A nanobody against a bacterial deaminase-reductase domain protein

The target was a bacterial bifunctional deaminase-reductase C-terminal domain-containing protein from Pseudomonadota: MRKVILYIATSLDGFIAGPQRQLDWLFNDQDYGYTEFYKGIDTILMGRITYEDILGFGDWPFDGVQTLVFSHTFHGGGNGVRFTREPPASVVQRLKSQPGKHIWLGGGGKLVADFHKADLIDEMVISIHPIVLGEGIPLFPPTGIRRDFKLLGVEGFDSGLVQMRYGRG

The starting nanobody, numbered sequentially along its chain, was: EVQLVESGGGLVQPGGSLRLSCAASDYNISFLAMGWYRQAPGKGREFVAAITWSGRTRYADSVKGRFTISRDNSKNTVYLQMNSLRAEDTAVYYCAAIDARYIRGPYWGQGTQVTVSS

The two are predicted to dock like this:
Amino acid sequence: MRKVILYIATSLDGFIAGPQRQLDWLFNDQDYGYTEFYKGIDTILMGRITYEDILGFGDWPFDGVQTLVFSHTFHGGGNGVRFTREPPASVVQRLKSQPGKHIWLGGGGKLVADFHKADLIDEMVISIHPIVLGEGIPLFPPTGIRRDFKLLGVEGFDSGLVQMRYGRG
Amino acid sequence: EVQLVESGGGLVQPGGSLRLSCAASDYNISFLAMGWYRQAPGKGREFVAAITWSGRTRYADSVKGRFTISRDNSKNTVYLQMNSLRAEDTAVYYCAAIDARYIRGPYWGQGTQVTVSS
């Protein structure tokens, strides 16, 4: 069964980026399971701001997968990128009705919050970096919504990074 | 923290060659897509060339056939070989990187000046 997987890095205090989207704190010394995770997906779900940040690079880095960008603005496609105005629940229902690999919920924070509100996250793989940022863009902004999850696995690394995997409770 | 440092710029006559280098410190480029951009005075930053972590390359039409991007992961460096240089290639050249594992970037270097004049 296709799963929506939140595969993402955070600080120890729960931020996915600094307040101006700074990522200088992210470790890049090891793979941390990315290569194996990436083989298991065929679709990336992405917010417009995240798409625009990557677009500034000029070449699209995600070979072999389709990217769906949630946006009310129509822009050109290509390189496996499509835009959608559909609600997240409708997109997920359509993707899960088709055969395929898993679906990577890539972020940013607003898209993660929307998926959380609609109970659309099946698994989370969270790479916790051993840094307190003190402020930033939260992984889970306050929404008033409580959900329980089940621990599926934990791996610690010599770098101090801890990777936790959770599934539906 | 990622640091991208460009080098190899300078003054060269038309038809000449330069080789730019982009070295990463405290950062493993094998997980990065890397690229070169340039900015002439009074103009916007424009794409020049890119190379994925798997080695696939792309070039702007204006440089195709003259410029070659390459990577040497063992030296943690990306190169731009620039041949048959023209006056319109004069610009500050910036190295950039995207870490696909975090769907984040680009990270930018400080730039190196290339001047093509007779």

All structures and binding outcomes here were predicted by computation, and none was measured.

The first design changed R101->T in the binder's CDR3, where arginine hydrogen-bonded to the backbone of target Q30 and lay against target Y34. It was predicted to bind about as tightly as the parent, meaning the best design so far, which stayed in place. Threonine kept the Y34 contact and lost the hydrogen bond, but binder A100 gained one to that tyrosine's backbone, perhaps in compensation.

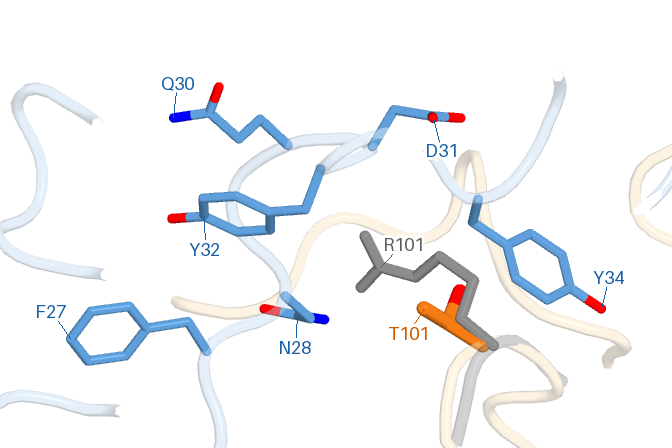
R101->T near target Q30 and Y34, with the old side chain gray, the new one orange and target residues blue. These views use one predicted model apiece and draw its polar contacts as dashes; the text goes by what most predictions agree on, which may be fewer bonds.

A97->G altered a CDR3 alanine that only grazed target F57. Predicted binding appeared unaffected, and the change was not kept. Glycine was just as peripheral, suggesting that the methyl group contributed little.

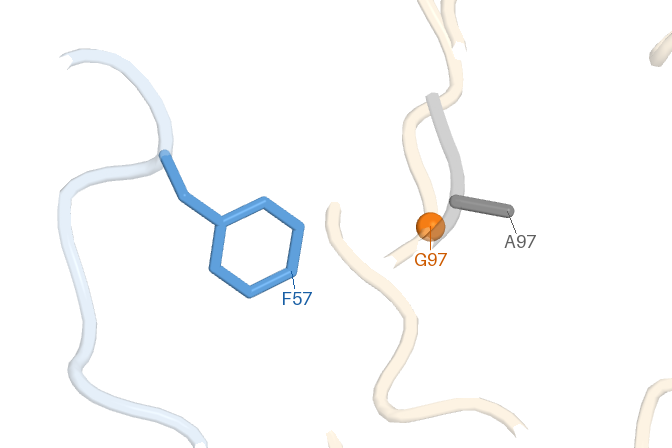
A97->G beside target F57.

Y27->F + A33->P + W53->R + R101->Y spanned all three CDRs. The first three residues touched target N28, F57 and, faintly, P61, while R101 met target Q30 and Y34. Computed association was disfavored relative to the parent. No reliable pose emerged, and no single change could be blamed.

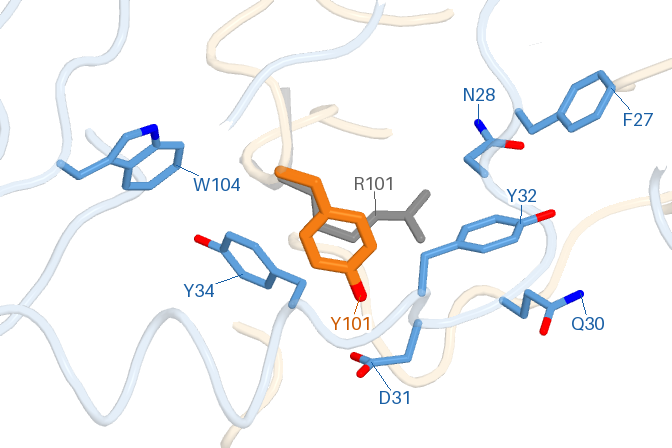
R101->Y near target Q30, D31 and Y34.

In D26->E + T52->K + Y102->N + G105->E, only the tyrosine had substantial contacts, resting on target A9, L26 and H129 and hydrogen-bonding to the backbone of target F27. Predicted affinity was lower than the parent's. The pose was uncertain, and loss of the aromatic ring was one plausible cause among several.

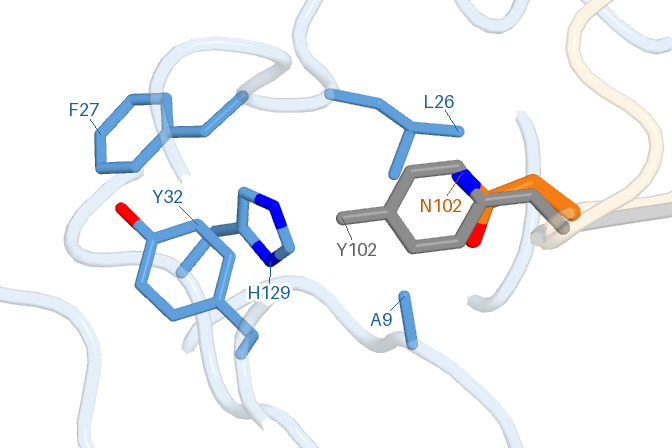
Y102->N near target A9, L26, F27 and H129.

R101->D reversed the charge of the residue touching target Q30 and Y34. This design was predicted to bind far more loosely than the parent and could not be placed with confidence. Since neutral threonine had been tolerated, the likely problem was the added negative charge near the target's acidic loop, which includes D29 and D31.

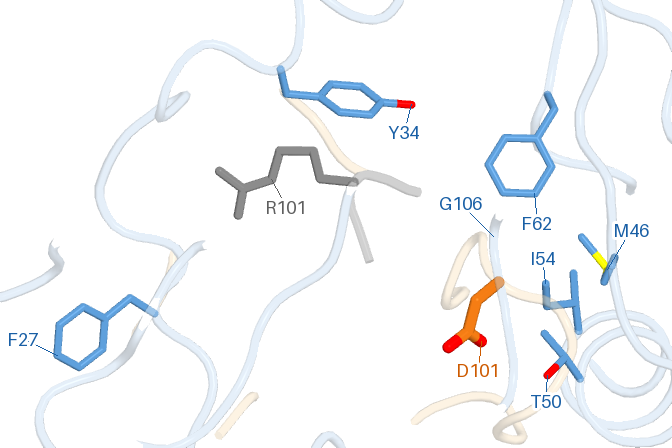
R101->D laid onto the parent's pose, with target F27, Y34 and F62.

N28->F + G35->Y + R104->F + P106->S came next. Binder N28 had a backbone hydrogen bond with the target's own N28, R104 lay on target L23, and G35 and P106 brushed target F57. Modelled binding appeared diminished, with no dependable pose. Three new aromatic rings may have crowded the fit, but their effects were not separated.

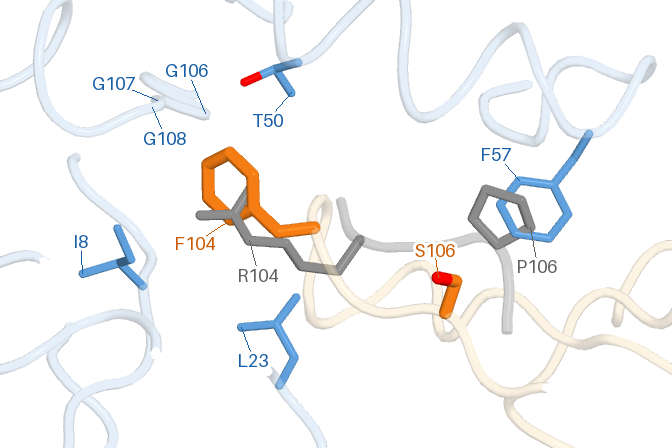
R104->F + P106->S with target L23, T50 and F57.

F31->I replaced a CDR1 ring lying against target Q30 and D31. Predicted association was on par with the parent, which was retained. Isoleucine touched only D31, so the ring seemed dispensable at this polar patch.

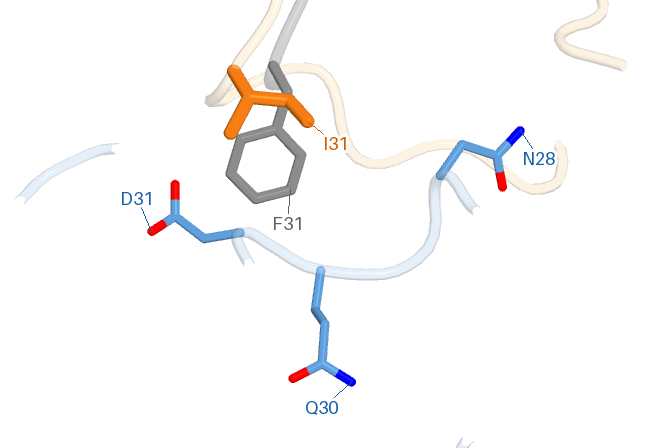
F31->I near target N28, Q30 and D31.

G105->I put a branched side chain on a CDR3 glycine that skimmed target L23 and D53. Computed affinity was lower than the parent's, and the pose became unreliable. The loop may have lacked room there, or needed a backbone bend that glycine adopts easily.

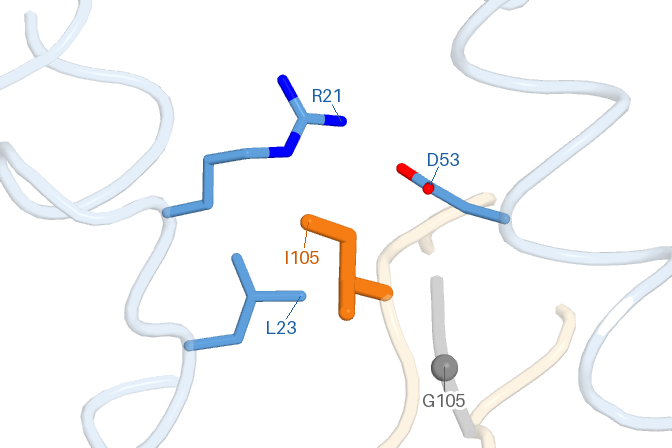
G105->I near target R21, L23 and D53.

Y27->F + G35->A + I98->R + Y102->S altered residues at target N28 and F57, along with I98, which sat on target I54 and F57, and Y102, on target A9, L26 and H129. The design was predicted to be a much looser binder than the parent and had no trustworthy pose. A charge against nonpolar surface and the missing ring at 102 could both have contributed.

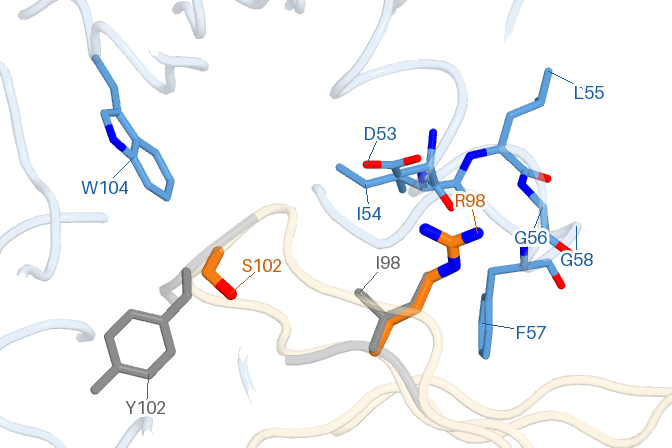
Y102->S + I98->R laid onto the parent's pose, with target I54, F57 and W104.

Y102->K changed only the tyrosine resting on target A9, L26 and H129. Predicted binding appeared diminished, and no clear pose was found. A flexible, charged lysine was probably a poor substitute for a flat ring in this largely nonpolar site.

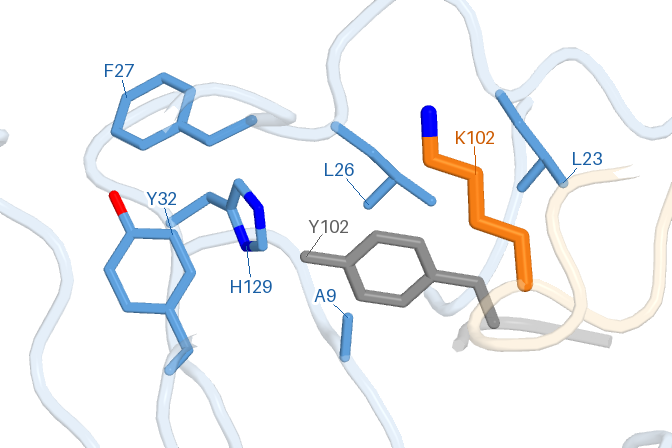
Y102->K near target A9, L26 and H129.

F31->I + A96->P + I98->N + I103->G combined the earlier CDR1 change with three in CDR3. A96 touched target F57, I98 touched target I54 and F57, and I103 nestled among target M46, T50, I54, F62, W104 and G106. Modelled association was strongly disfavored relative to the parent, without a credible pose. F31->I alone had been neutral, which pointed toward CDR3, where hydrophobic packing was probably lost and proline may have distorted the backbone.

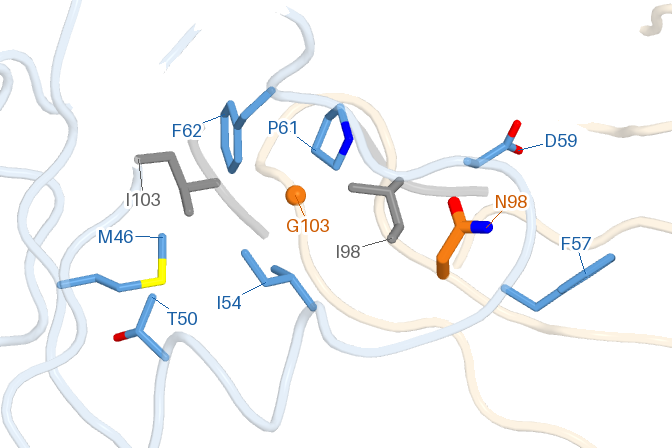
I103->G + I98->N near target M46, I54, F57 and F62.

Y102->W exchanged the ring on target A9, L26 and H129 for a larger one. Predicted affinity was higher than the parent's, and this design became the new parent. Tryptophan kept those contacts and the hydrogen bond to the target F27 backbone, and also reached target Y32, S127 and L161. It apparently filled a pocket that tyrosine had only partly occupied, consistent with the poorer results of designs carrying asparagine, serine or lysine there.

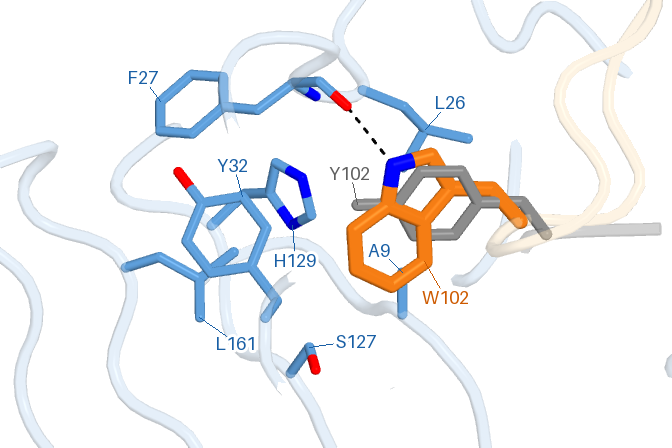
Y102->W among target A9, L26, Y32, S127, H129 and L161.

R58->Y replaced a CDR2 arginine that formed a salt bridge with target D59 and a hydrogen bond to the target G58 backbone. The design was predicted to bind more loosely than the parent. Tyrosine still lay against D59 but made neither bond, and binder R56 also lost its salt bridge to D59. This acidic patch seemed to need charge pairing as well as contact.

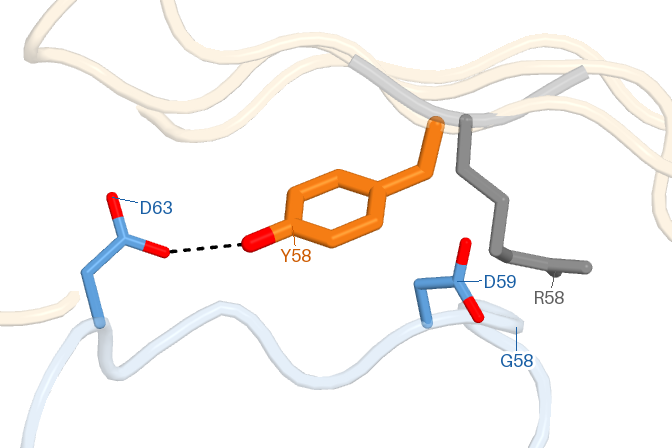
R58->Y near target G58, D59 and D63.

I98->L shifted the branch point of the side chain on target I54 and F57. Computed binding appeared diminished, so the parent stood. Leucine kept both contacts and added target P61, while binder W53 lost its hold on target P61 and F62. That trade may have been unfavorable in this particular loop.

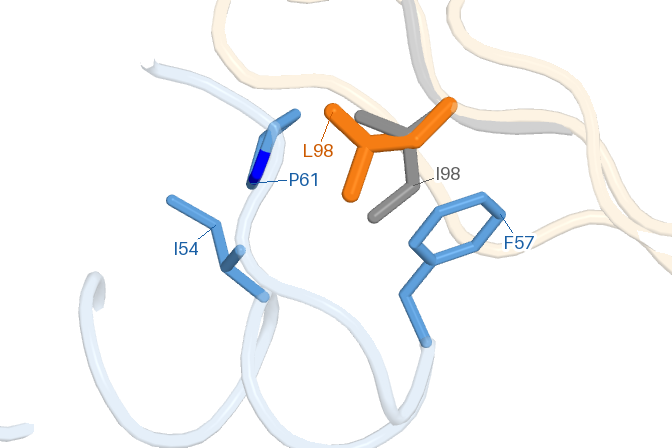
I98->L near target I54, F57 and P61.

I98->L returned within I98->L + R101->Q + I103->L + R104->A. In the parent, I98 lay on target I54 and F57, and I103 in the hollow around target M46, F62 and W104. R101 hydrogen-bonded to target F27, N28 and Q30, and R104 to the backbone of target L23 and L26. Predicted association was favored over the parent, and all four changes were carried forward.

Q101 hydrogen-bonded to the backbone of target Q30 and Y32, L103 added target T50, L98 again reached target P61, and A104 merely touched target L23. Binder D99 and Y107 gained hydrogen bonds to target N28 and the L23 backbone, while binder T52 and S54 lost theirs to target D63. Because I98->L alone had been unfavorable, the gain presumably came from the other changes or from their joint repacking of the loop.

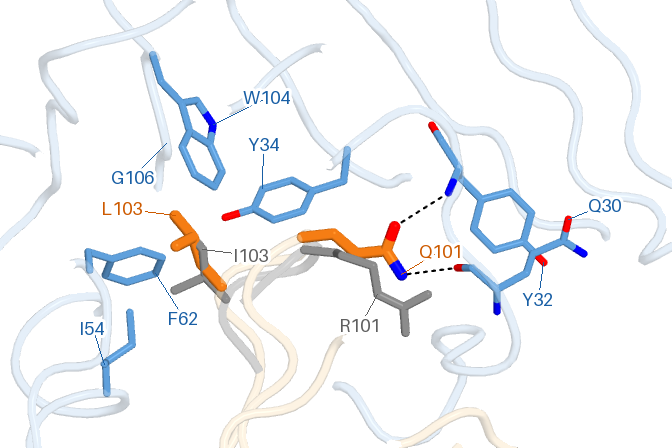
R101->Q + I103->L among target Q30, Y32, Y34, I54, F62 and W104.

A100->P altered a CDR3 alanine touching target Y34 and F62. Modelled affinity was higher than the parent's, and this design took its place. Proline touched the same residues, so its contacts alone did not explain the gain. Its ring may have stiffened the loop in a shape suited to binding.

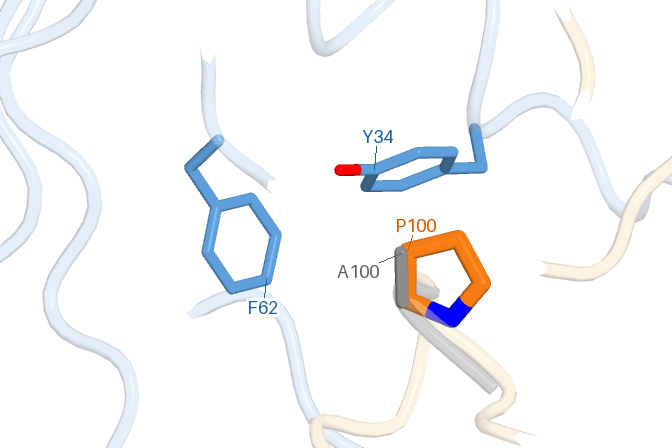
A100->P beside target Y34 and F62.

M34->Y + R58->E + A97->L + Y107->D changed two residues at the fringe of target F57, the arginine paired with target D59, and a tyrosine that touched target N28 and hydrogen-bonded to the target L23 backbone. This design was predicted to be a far looser binder than the parent, with no reliable pose. Repulsion between the new glutamate and D59 would fit the R58->Y result, though any of the changes could have mattered.

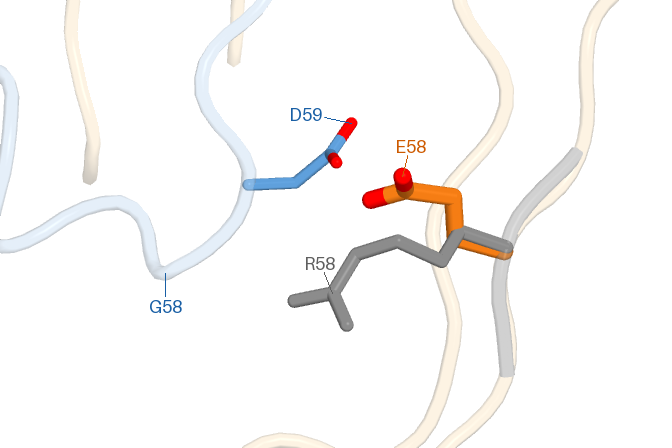
R58->E laid onto the parent's pose, with target G58 and D59.

F31->H offered a polar ring in place of the phenylalanine on target Q30 and D31. Predicted binding appeared unaffected, and the change was not adopted. Histidine kept both contacts and added a hydrogen bond to the Q30 backbone, which perhaps only replaced one to water.

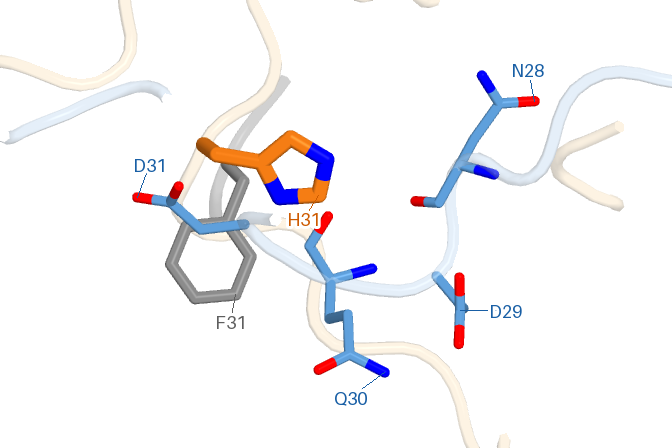
F31->H near target Q30 and D31.

The best design overall carried I98->L + A100->P + R101->Q + Y102->W + I103->L + R104->A, all in CDR3. It had a confidently modelled interface and was predicted to bind far better than the starting nanobody: EVQLVESGGGLVQPGGSLRLSCAASDYNISFLAMGWYRQAPGKGREFVAAITWSGRTRYADSVKGRFTISRDNSKNTVYLQMNSLRAEDTAVYYCAALDPQWLAGPYWGQGTQVTVSS

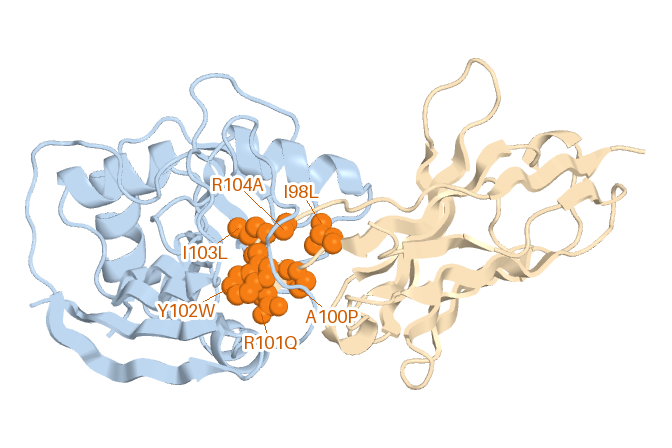
The final complex, with the target pale blue, the binder pale orange and the changed side chains as orange spheres.

The predictions favored a binder that anchored CDR3 in two largely nonpolar sites. Position 102 preferred a large aromatic, best tryptophan, against target A9, L26, Y32, H129 and L161. Position 103 held leucine or isoleucine among target M46, I54, F62 and W104. These anchors were supported by an aliphatic residue at 98 on target I54 and F57, whose best shape seemed to depend on its neighbors, and by proline at 100 against target Y34 and F62. Neutral polar residues were accommodated at 101, while in CDR2, arginines at 56 and 58 paired with target D59 and D63. Position 31 was permissive.

The predictions argued against aspartate at 101, lysine at 102, a bulky replacement for glycine 105 and loss of the positive charge at 58. Less directly, since the changes came in groups, they also disfavored small residues at the two anchors and polar or charged ones at 98.